User: The target is phosphoribosylformylglycinamidine synthase subunit PurS from Verrucomicrobiota.

Target sequence: MKITVFVTPKKNVLDPQGAAVGHAMHSLGFTSAANVRVGKTVEFEVEGQDTPEFRASLDKLCQDLLSNPVIEDFRYEIGA

Starting antibody Fv, numbered sequentially along each chain: VH: QVQLQQSDAELVKPGASVKISCKASGYDFTDDTLHWVKQKPEQGLEWIGYIIPRNGLTKYNEKFKGKATLTADKSSSTAYMQLNSLTSEDSAVYFCKMQGPHYWGQGTTLTVSS VL: DIVMTQSQKFMSTSLGNRVSVTCKASQNVNVYLAWFQQKPGQSPKTLIYSAILRHSGVPDRFTGSGSGTDFTLTINNVQSEDLAEYFCQQLATQYPTFGGGTKLEIK

Modelled complex:
């Protein structure tokens, strides 16, 4: 299975990289751009099937290692 | 408007358990992180733990492991904190706080008295 | 774990003055710091998040500054309704911690 985890800053968390990108977008004519957020993607492959038990393990991996849920949100997609 | 409405004050005896609720409205709390905080009279704020309502995963302050149990019901947008084996040291005001919008509940006063 | 220190437990000032409440982290917390105001008998109210950003409805006489380990909440033109206790909290780790608080009294 291919796993793709998306990790993004929470709405009310200052994102300096997002702010820098926003400034650059304004310089390129995207002057209405607002709330630019920059996240990370973690991709990997695992053996097994998409079961409730696997999803519970994946949720714990995202919470404990791949993100900080105090300042970040995460979601994932499970491919074949 | 984001609102966190907590359950009413509780007066309980030592050794009992209590379950405090925190209902979110005006905000989808499912993917956010909901915190619980303790404040004893004339004292500071003490972080108890958090829950992510989507999957029920929690983190606890070591001081509160075994004392507090955090749960959530996504369908009712309500989080719960159960406190077990109550003593007078558990007498405090307990707050819930939604991390994303930085909103606090109104607090629930717990009094443990014989 | 990260210890948050507010070295001044009590501060006293007069109406219209400027006061600064300080908060020091035992480790680098980047900008992940919030300031709360708690009036007697009330729940905490968020004033500042991400070190410098004012929460909705907070007067612009409240300003936050700093990053890393040293943070300041500045209250300009102090008003009578600013009688409260002020707390900082780091949000940089999965184990957020609060400062001990600073009680502001108005002469």
């Amino acid at each position: 299975m291919k796993i793709t985890v998306f990790v993004t800053p929470k709405k009310n968390v200052l994102d300096p990289q997002g702010a820098a990108v926003g400034h650059a977008m304004h310089s390129l004519g995207f002057t209405s751009a607002a709330n630019v957020r920059v996240g990370k993607t973690v991709e990997f492959e695992v053996e097994g099937q998409d079961t409730p038990e696997f999803r519970a393990s994946l949720d714990k991996l995202c919470q404990d290692l791949l993100s900080n849920p105090v300042i970040e949100d995460f979601r994932y997609e499970i491919g074949a | 408007q984001v609102q966190l409405q907590q359950s009413d004050a509780e007066l309980v005896k030592p050794g009992a358990s209590v379950k405090i609720s925190c209902k979110a409205s005006g905000y989808d709390f499912t993917d956010d992180t909901l915190h619980w905080v303790k404040q004893k009279p004339e004292q500071g704020l003490e972080w108890i733990g958090y829950i992510i309502p989507r999957n029920g995963l929690t983190k606890y302050n070591e001081k509160f492991k075994g004392k507090a149990t955090l749960t959530a019901d996504k369908s009712s947008s309500t989080a719960y904190m159960q406190l077990n084996s109550l003593t007078s040291e558990d007498s405090a005001v307990y707050f819930c706080k939604m991390q994303g919008p930085h909103y606090w509940g109104q607090g629930t006063t717990l009094t443990v008295s014989s | 774990d990260i210890v948050m220190t507010q070295s001044q437990k009590f501060m006293s000032t007069s109406l219209g003055n400027r006061v600064s409440v300080t908060c020091k982290a035992s480790q680098n917390v980047n900008v992940y710091l919030a300031w709360f105001q708690q009036k007697p008998g009330q729940s905490p109210k968020t004033l500042i998040y991400s070190a410098i950003l004012r929460h909705s409805g907070v007067p612009d006489r409240f300003t936050g500054s700093g990053s890393g380990t040293d943070f300041t909440l500045t209250i300009n033109n102090v008003q009578s309704e600013d009688l409260a206790e002020y707390f900082c909290q780091q949000l940089a780790t999965q184990y957020p911690t609060f400062g001990g608080g600073t009680k502001l009294e108005i002469k």

Expert: All structures and binding effects here are computed, and none is measured.

User: What happens with H:Y50L, L:Y32K and L:Y49N in the heavy (H:) and light (L:) chains?

Expert: Predicted affinity decreases sharply. In the starting design, H:Tyr50 in CDR-H2 lies against the target's Pro69 and Val70, L:Tyr32 in CDR-L1 against Val13 and Ile71, and framework L:Tyr49 against Asn12. The variant has no reliable pose, but removing three aromatic rings plausibly costs considerable packing.

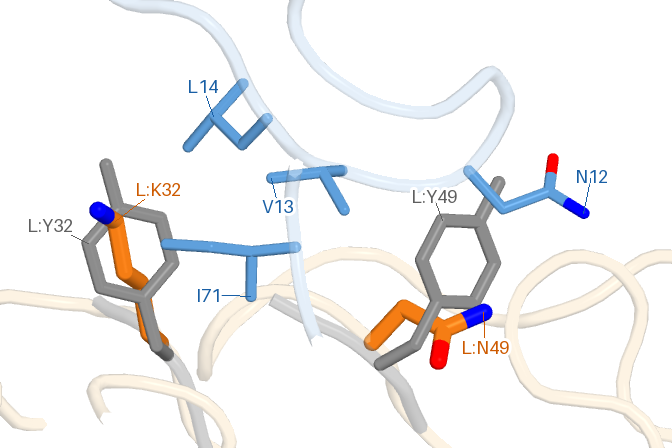
L:Y32K and L:Y49N are overlaid on the earlier pose near Asn12, Val13, Leu14 and Ile71, with old side chains gray, new ones orange and target residues blue. Only one of the repeated predictions is pictured each time, with dashes for its possible hydrogen bonds; the discussion ignores those that don't recur across predictions.

User: What about H:G100A with L:Q94L?

Expert: Predicted binding is essentially unchanged, so the starting design remains the template, the best so far. In CDR-H3, alanine loses H:Gly100's backbone hydrogen bond to Asn12. In CDR-L3, leucine loses L:Gln94's hydrogen bond to the Gln63 backbone but contacts Asp64, Asn68 and Pro69, so packing may compensate.

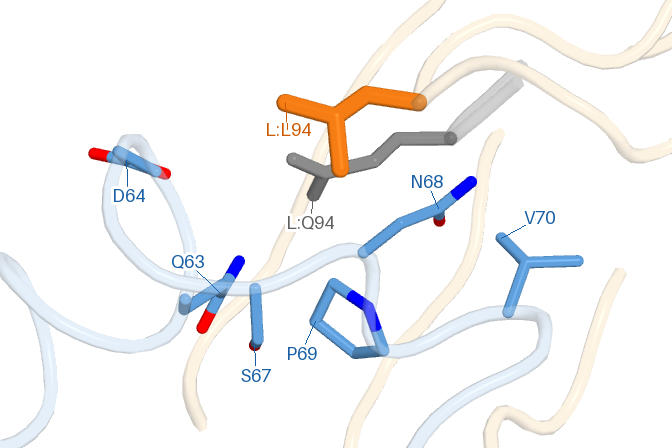
L:Q94L is shown with target Gln63, Asp64, Asn68 and Pro69.

User: And H:D31E with L:Q94Y?

Expert: This pair is predicted to destabilize the complex. H:Asp31 in CDR-H1 only brushes Lys10 and Asp73, whereas L:Gln94 bonds to the target backbone. Tyrosine may fit poorly there, though the variant's placement is too uncertain to tell.

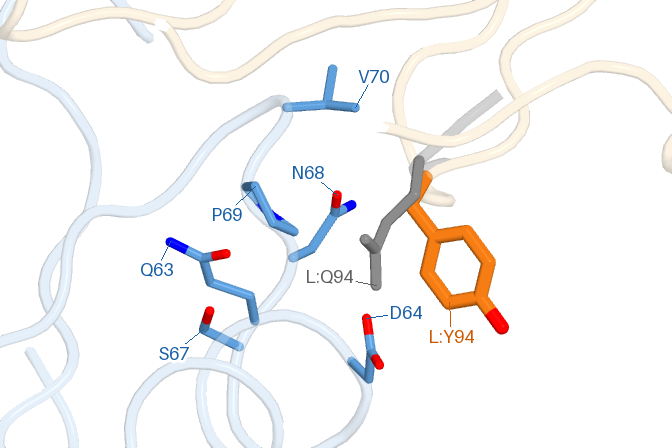
L:Q94Y appears beside target Gln63, Asn68 and Pro69.

User: How do H:Y50D and L:Y49N fare?

Expert: Predicted binding is greatly reduced, and no dependable pose emerges. The rings covering Pro69, Val70 and Asn12 give way to short polar groups. Aspartate would also put a charge against nonpolar side chains, which is usually costly.

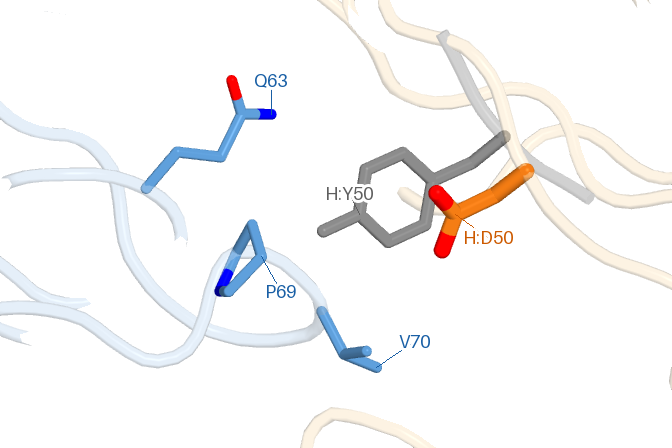
H:Y50D is shown near target Gln63, Pro69 and Val70.

User: What do L:Y49F and L:I52L do?

Expert: They leave predicted affinity about the same, and neither is kept. L:Phe49 still meets Asn12, suggesting that the hydroxyl is dispensable. L:Leu52 in CDR-L2 touches Leu14 as isoleucine does.

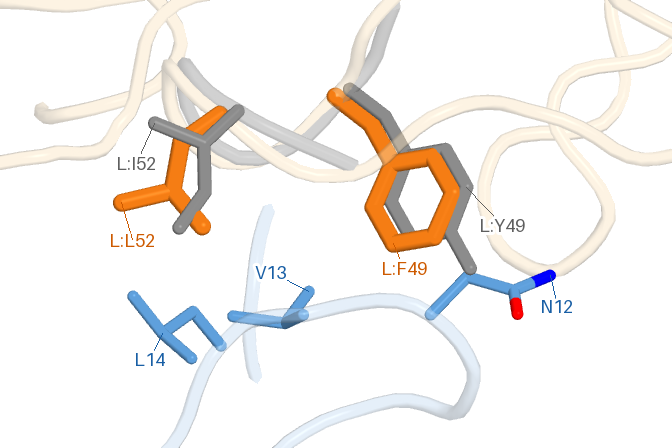
L:Y49F and L:I52L appear with target Asn12, Val13 and Leu14.

User: What about L:Y49S with L:Q94Y?

Expert: The variant is predicted to destabilize the complex severely. Serine removes the ring beside Asn12, and tyrosine replaces the amide that bonds to Gln63. Without a trustworthy pose, their effects cannot be separated.

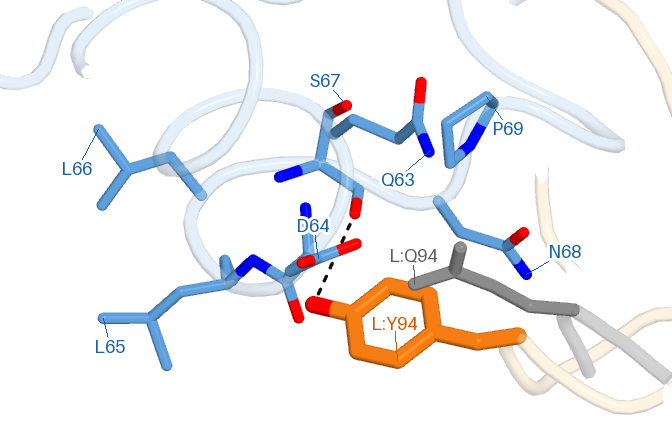
L:Q94Y is drawn beside the target stretch from Gln63 to Pro69.

User: And H:T33M, H:K59R and L:Q94I?

Expert: Predicted affinity decreases. In the template, H:Thr33 in CDR-H1 hydrogen-bonds to the Pro69 backbone, and H:Lys59 in CDR-H2 forms a salt bridge with Asp64. Arginine keeps the charge, but methionine and isoleucine cannot donate the hydrogen bonds of H:Thr33 and L:Gln94. The new contacts are unresolved.

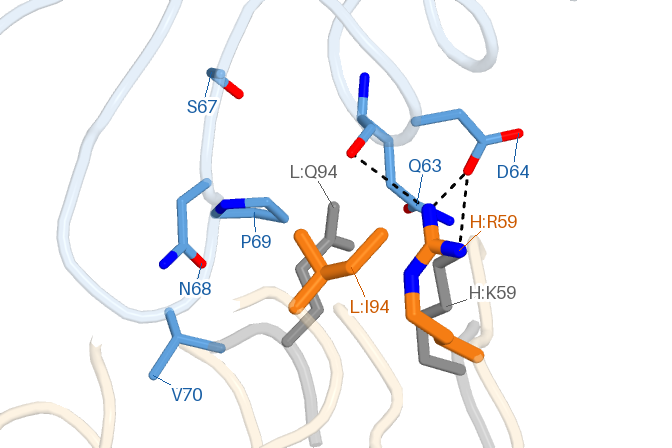
L:Q94I and H:K59R are shown with target Gln63, Asp64, Asn68 and Pro69.

User: What comes of H:H35W, L:Y32S and L:L91W?

Expert: Predicted binding is reduced, with no well-defined pose. H:His35 in CDR-H1 and L:Leu91 in CDR-L3 both contact Val70, so two tryptophans may crowd it. Serine also removes the ring against Val13 and Ile71.

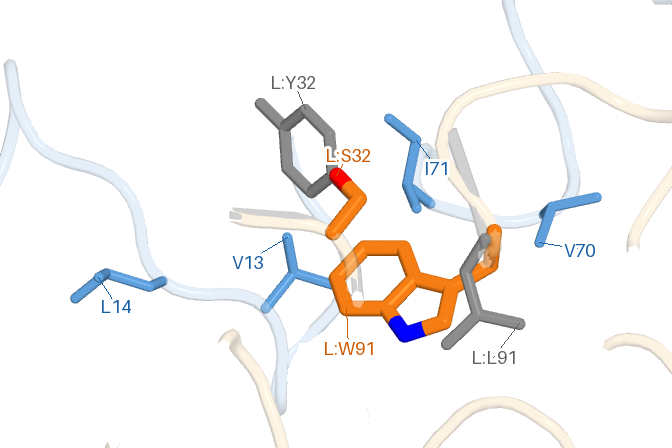
L:L91W and L:Y32S are overlaid on the earlier pose near target Val13, Leu14, Val70 and Ile71.

User: How about H:P101T with L:T93Q?

Expert: Here predicted affinity decreases. H:Pro101 in CDR-H3 only grazes Asn12, as L:Thr93 in CDR-L3 does Asn68 and Val70. Those faint contacts do not explain the loss, and the variant cannot be placed reliably.

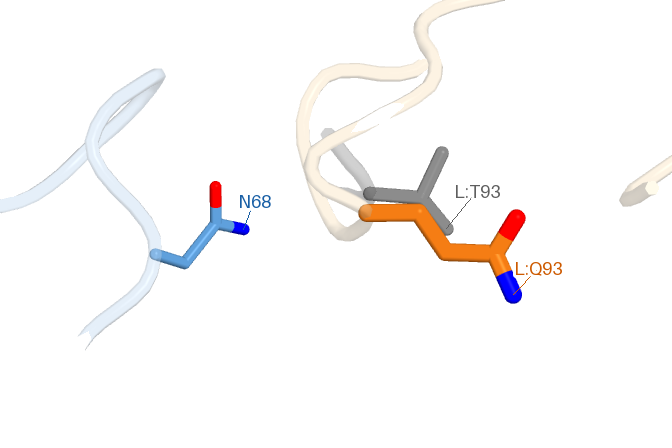
L:T93Q is shown beside target Asn68.

User: What happens with H:Q99G, H:G100A and L:V31L?

Expert: Predicted binding is improved, and this variant becomes the template. Position 99 in CDR-H3 gives up its contacts with Lys10 and Val70, H:Ala100 loses the bond to Asn12, and L:Leu31 in CDR-L1 meets Leu14 more loosely than valine. However, H:Pro101 now rests against Asn12, and the L:Leu91 backbone bonds to Asn68. The loops may settle better, but no single mutation can be credited.

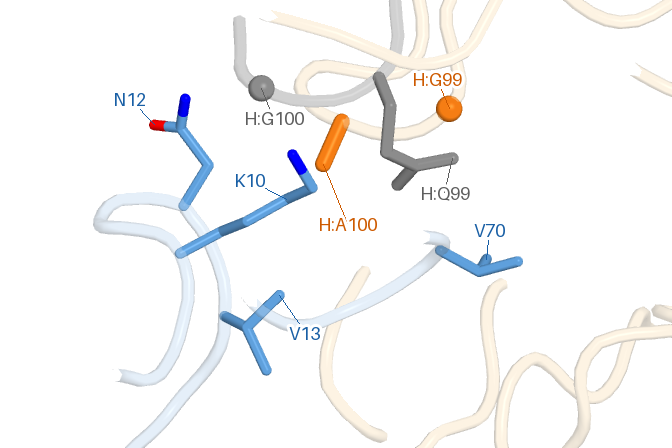
H:G100A and H:Q99G appear with target Lys10, Asn12, Val13 and Val70.

User: And H:D31M with H:Y50L?

Expert: Predicted affinity decreases steeply, leaving the pose uncertain. H:Asp31 is peripheral, while H:Tyr50 covers Val70. Losing that ring is the likelier cause, since the earlier leucine and aspartate replacements also accompany large losses.

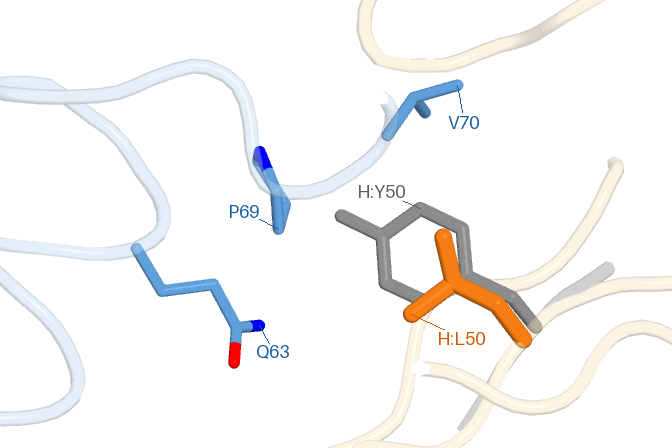
H:Y50L is drawn near target Gln63, Pro69 and Val70.

User: What about H:K59S with L:S50M?

Expert: Together they are predicted to destabilize the complex strongly. Serine cannot form the salt bridge to Asp64, and methionine adds bulk where L:Ser50 in CDR-L2 hydrogen-bonds to the Leu14 backbone. With no credible pose, either could be responsible.

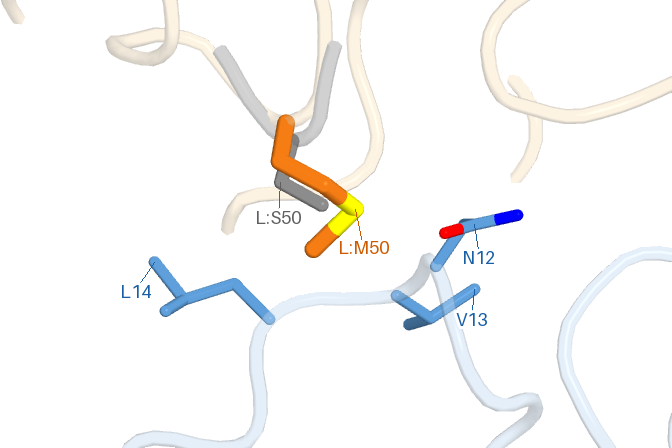
L:S50M is shown with target Asn12, Val13 and Leu14.

User: How do L:S50G and L:L91I compare?

Expert: Predicted binding is about unchanged, and the template stays. Glycine loses the Leu14 hydrogen bond, but L:Leu31 moves against Leu14 and Pro16. L:Ile91 keeps the Asn68 bond and Val70 contact while also reaching Ile71. Extra packing may offset the lost bond.

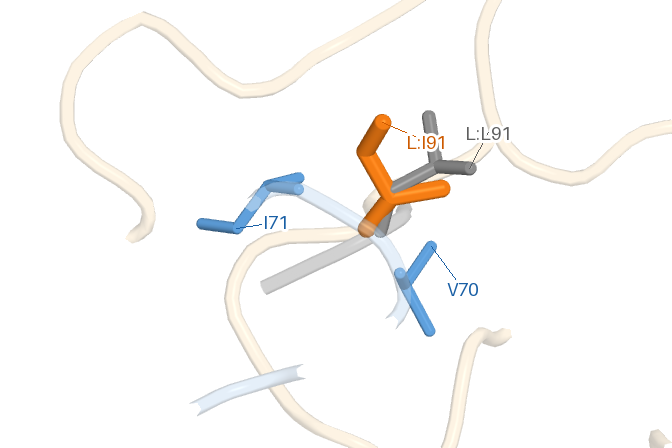
L:L91I appears beside target Val70 and Ile71.

User: And H:Y50F, L:A92R and L:Q94L?

Expert: Predicted binding is reduced. H:Phe50 contacts Val70 and adds Pro69, while L:Arg92 in CDR-L3 retains alanine's backbone bond to Asn68. L:Leu94 loses hydrogen bonds to the Gln63 and Asp64 backbones. That may contribute, although the same mutation is tolerated in an earlier variant.

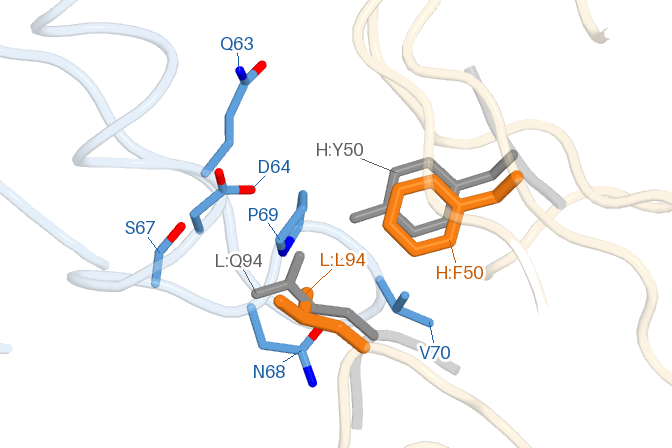
L:Q94L and H:Y50F are shown with target Gln63, Asp64, Pro69 and Val70.

User: What do H:N55H and L:L31V do?

Expert: Predicted affinity increases greatly, making this the template. In CDR-H2, H:Asn55 only skims Asp59 and Gln63, whereas histidine lays its ring against Phe74. The restored L:Val31 sits against Leu14 and Pro16, which leucine only brushes, so the shorter side chain seems to fit better. H:Tyr50 also gains a hydrogen bond to Gln63.

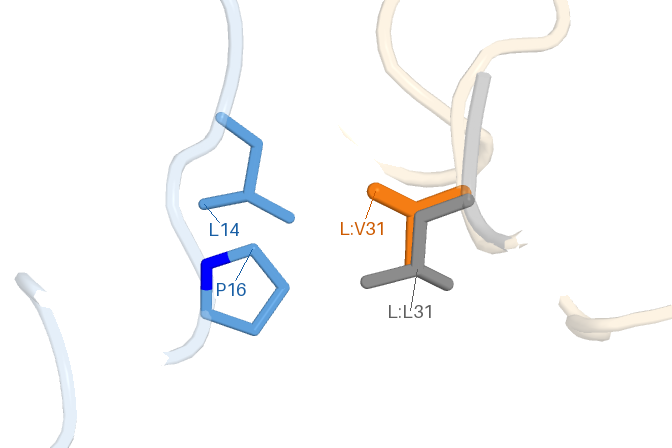
L:L31V is drawn with target Leu14 and Pro16.

User: What about L:S50A, L:L53F and L:T93P?

Expert: Predicted binding is drastically reduced. L:Phe53 in CDR-L2 meets Leu14 more closely than leucine, and L:Pro93 stays peripheral, but L:Ala50 cannot bond to the Leu14 backbone. The H:Lys59 salt bridge and L:Val31's contact with Pro16 also disappear. Since glycine at light position 50 is tolerated earlier, the missing hydroxyl is probably not the whole explanation.

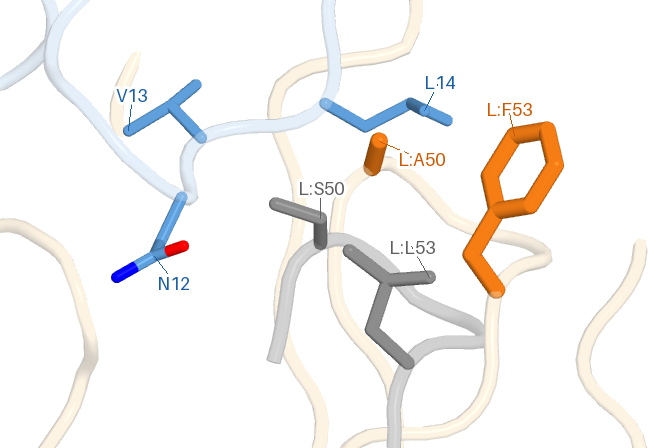
L:S50A and L:L53F appear with target Asn12, Val13 and Leu14.

User: And H:T33I with H:H55N?

Expert: Predicted affinity holds roughly steady, and neither is adopted. Isoleucine exchanges threonine's hydrogen bonds to Lys10 and Pro69 for nonpolar contact with Pro69 and Val70. Asparagine largely withdraws from Phe74. Either the effects cancel, or histidine contributes only modestly to the earlier gain.

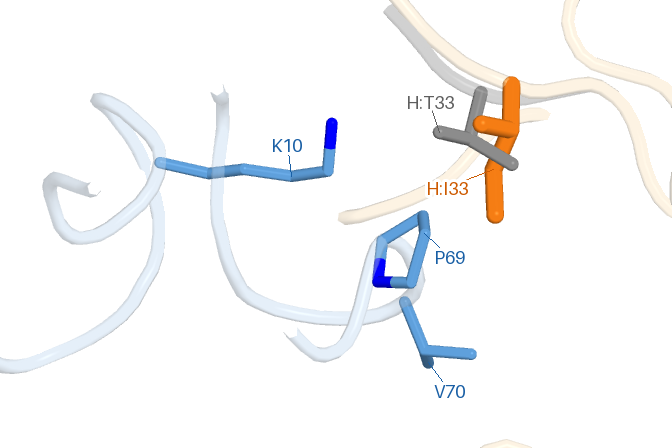
H:T33I is shown beside target Lys10, Pro69 and Val70.

User: What happens with H:I52L and H:P101E?

Expert: The pair is predicted to stabilize the complex and is kept. In CDR-H2, H:Leu52 retains the Pro69 contact and also reaches Phe74. H:Glu101 adds a hydrogen bond to Asn12, whose amide suits a carboxylate partner. These gains seem to outweigh losing H:Asp32's salt bridge with Lys10 and H:Thr33's bond to Pro69.

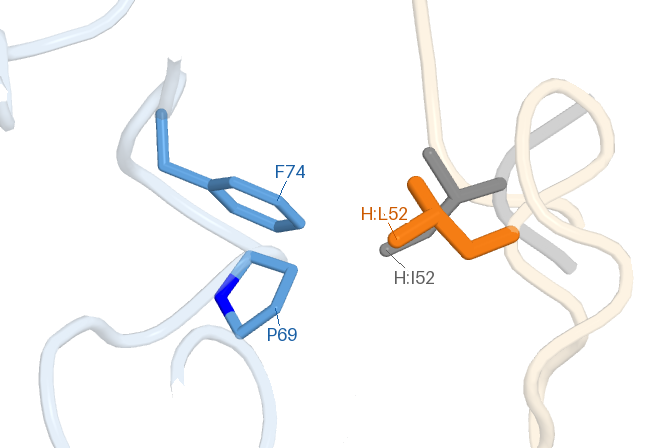
H:I52L is drawn with target Pro69 and Phe74.

User: Which design is best overall, and what does this target want?

Expert: That last variant is best, with a confidently modelled interface and predicted binding greatly improved over the start. It carries H:I52L, H:N55H, H:Q99G, H:G100A and H:P101E.

Final sequence: VH: QVQLQQSDAELVKPGASVKISCKASGYDFTDDTLHWVKQKPEQGLEWIGYILPRHGLTKYNEKFKGKATLTADKSSSTAYMQLNSLTSEDSAVYFCKMGAEHYWGQGTTLTVSS VL: DIVMTQSQKFMSTSLGNRVSVTCKASQNVNVYLAWFQQKPGQSPKTLIYSAILRHSGVPDRFTGSGSGTDFTLTINNVQSEDLAEYFCQQLATQYPTFGGGTKLEIK

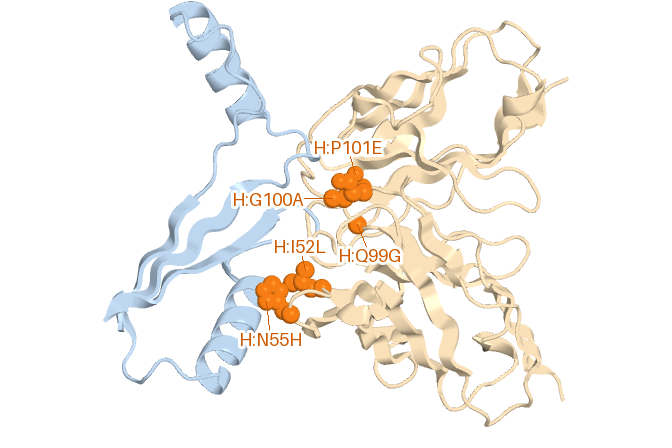
The whole complex shows the target in pale blue, the binder in pale orange and side chains differing from the start as orange spheres.

The predictions favor close nonpolar packing on two target loops. H:His35, H:Tyr50 and L:Leu91 surround Val70, L:Tyr32 covers Val13 and Ile71, and compact L:Val31 fits Leu14 and Pro16. Nearby, H:Leu52 and H:His55 reach Phe74.

They also favor polar partners around that core: H:Lys59 for Asp64, L:Gln94 for the Gln63 and Asp64 backbones, H:Glu101 for Asn12, small L:Ser50 for the Leu14 backbone, and the CDR-L3 backbone for Asn68. Small residues appear to suit heavy positions 99 and 100.

Variants that lose the ring at H:Tyr50, L:Tyr32 or L:Tyr49, put tryptophans beside Val70, place tyrosine at light position 94 or lose the Asp64 salt bridge all have reduced predicted binding. Because every variant combines mutations, these preferences remain inferences.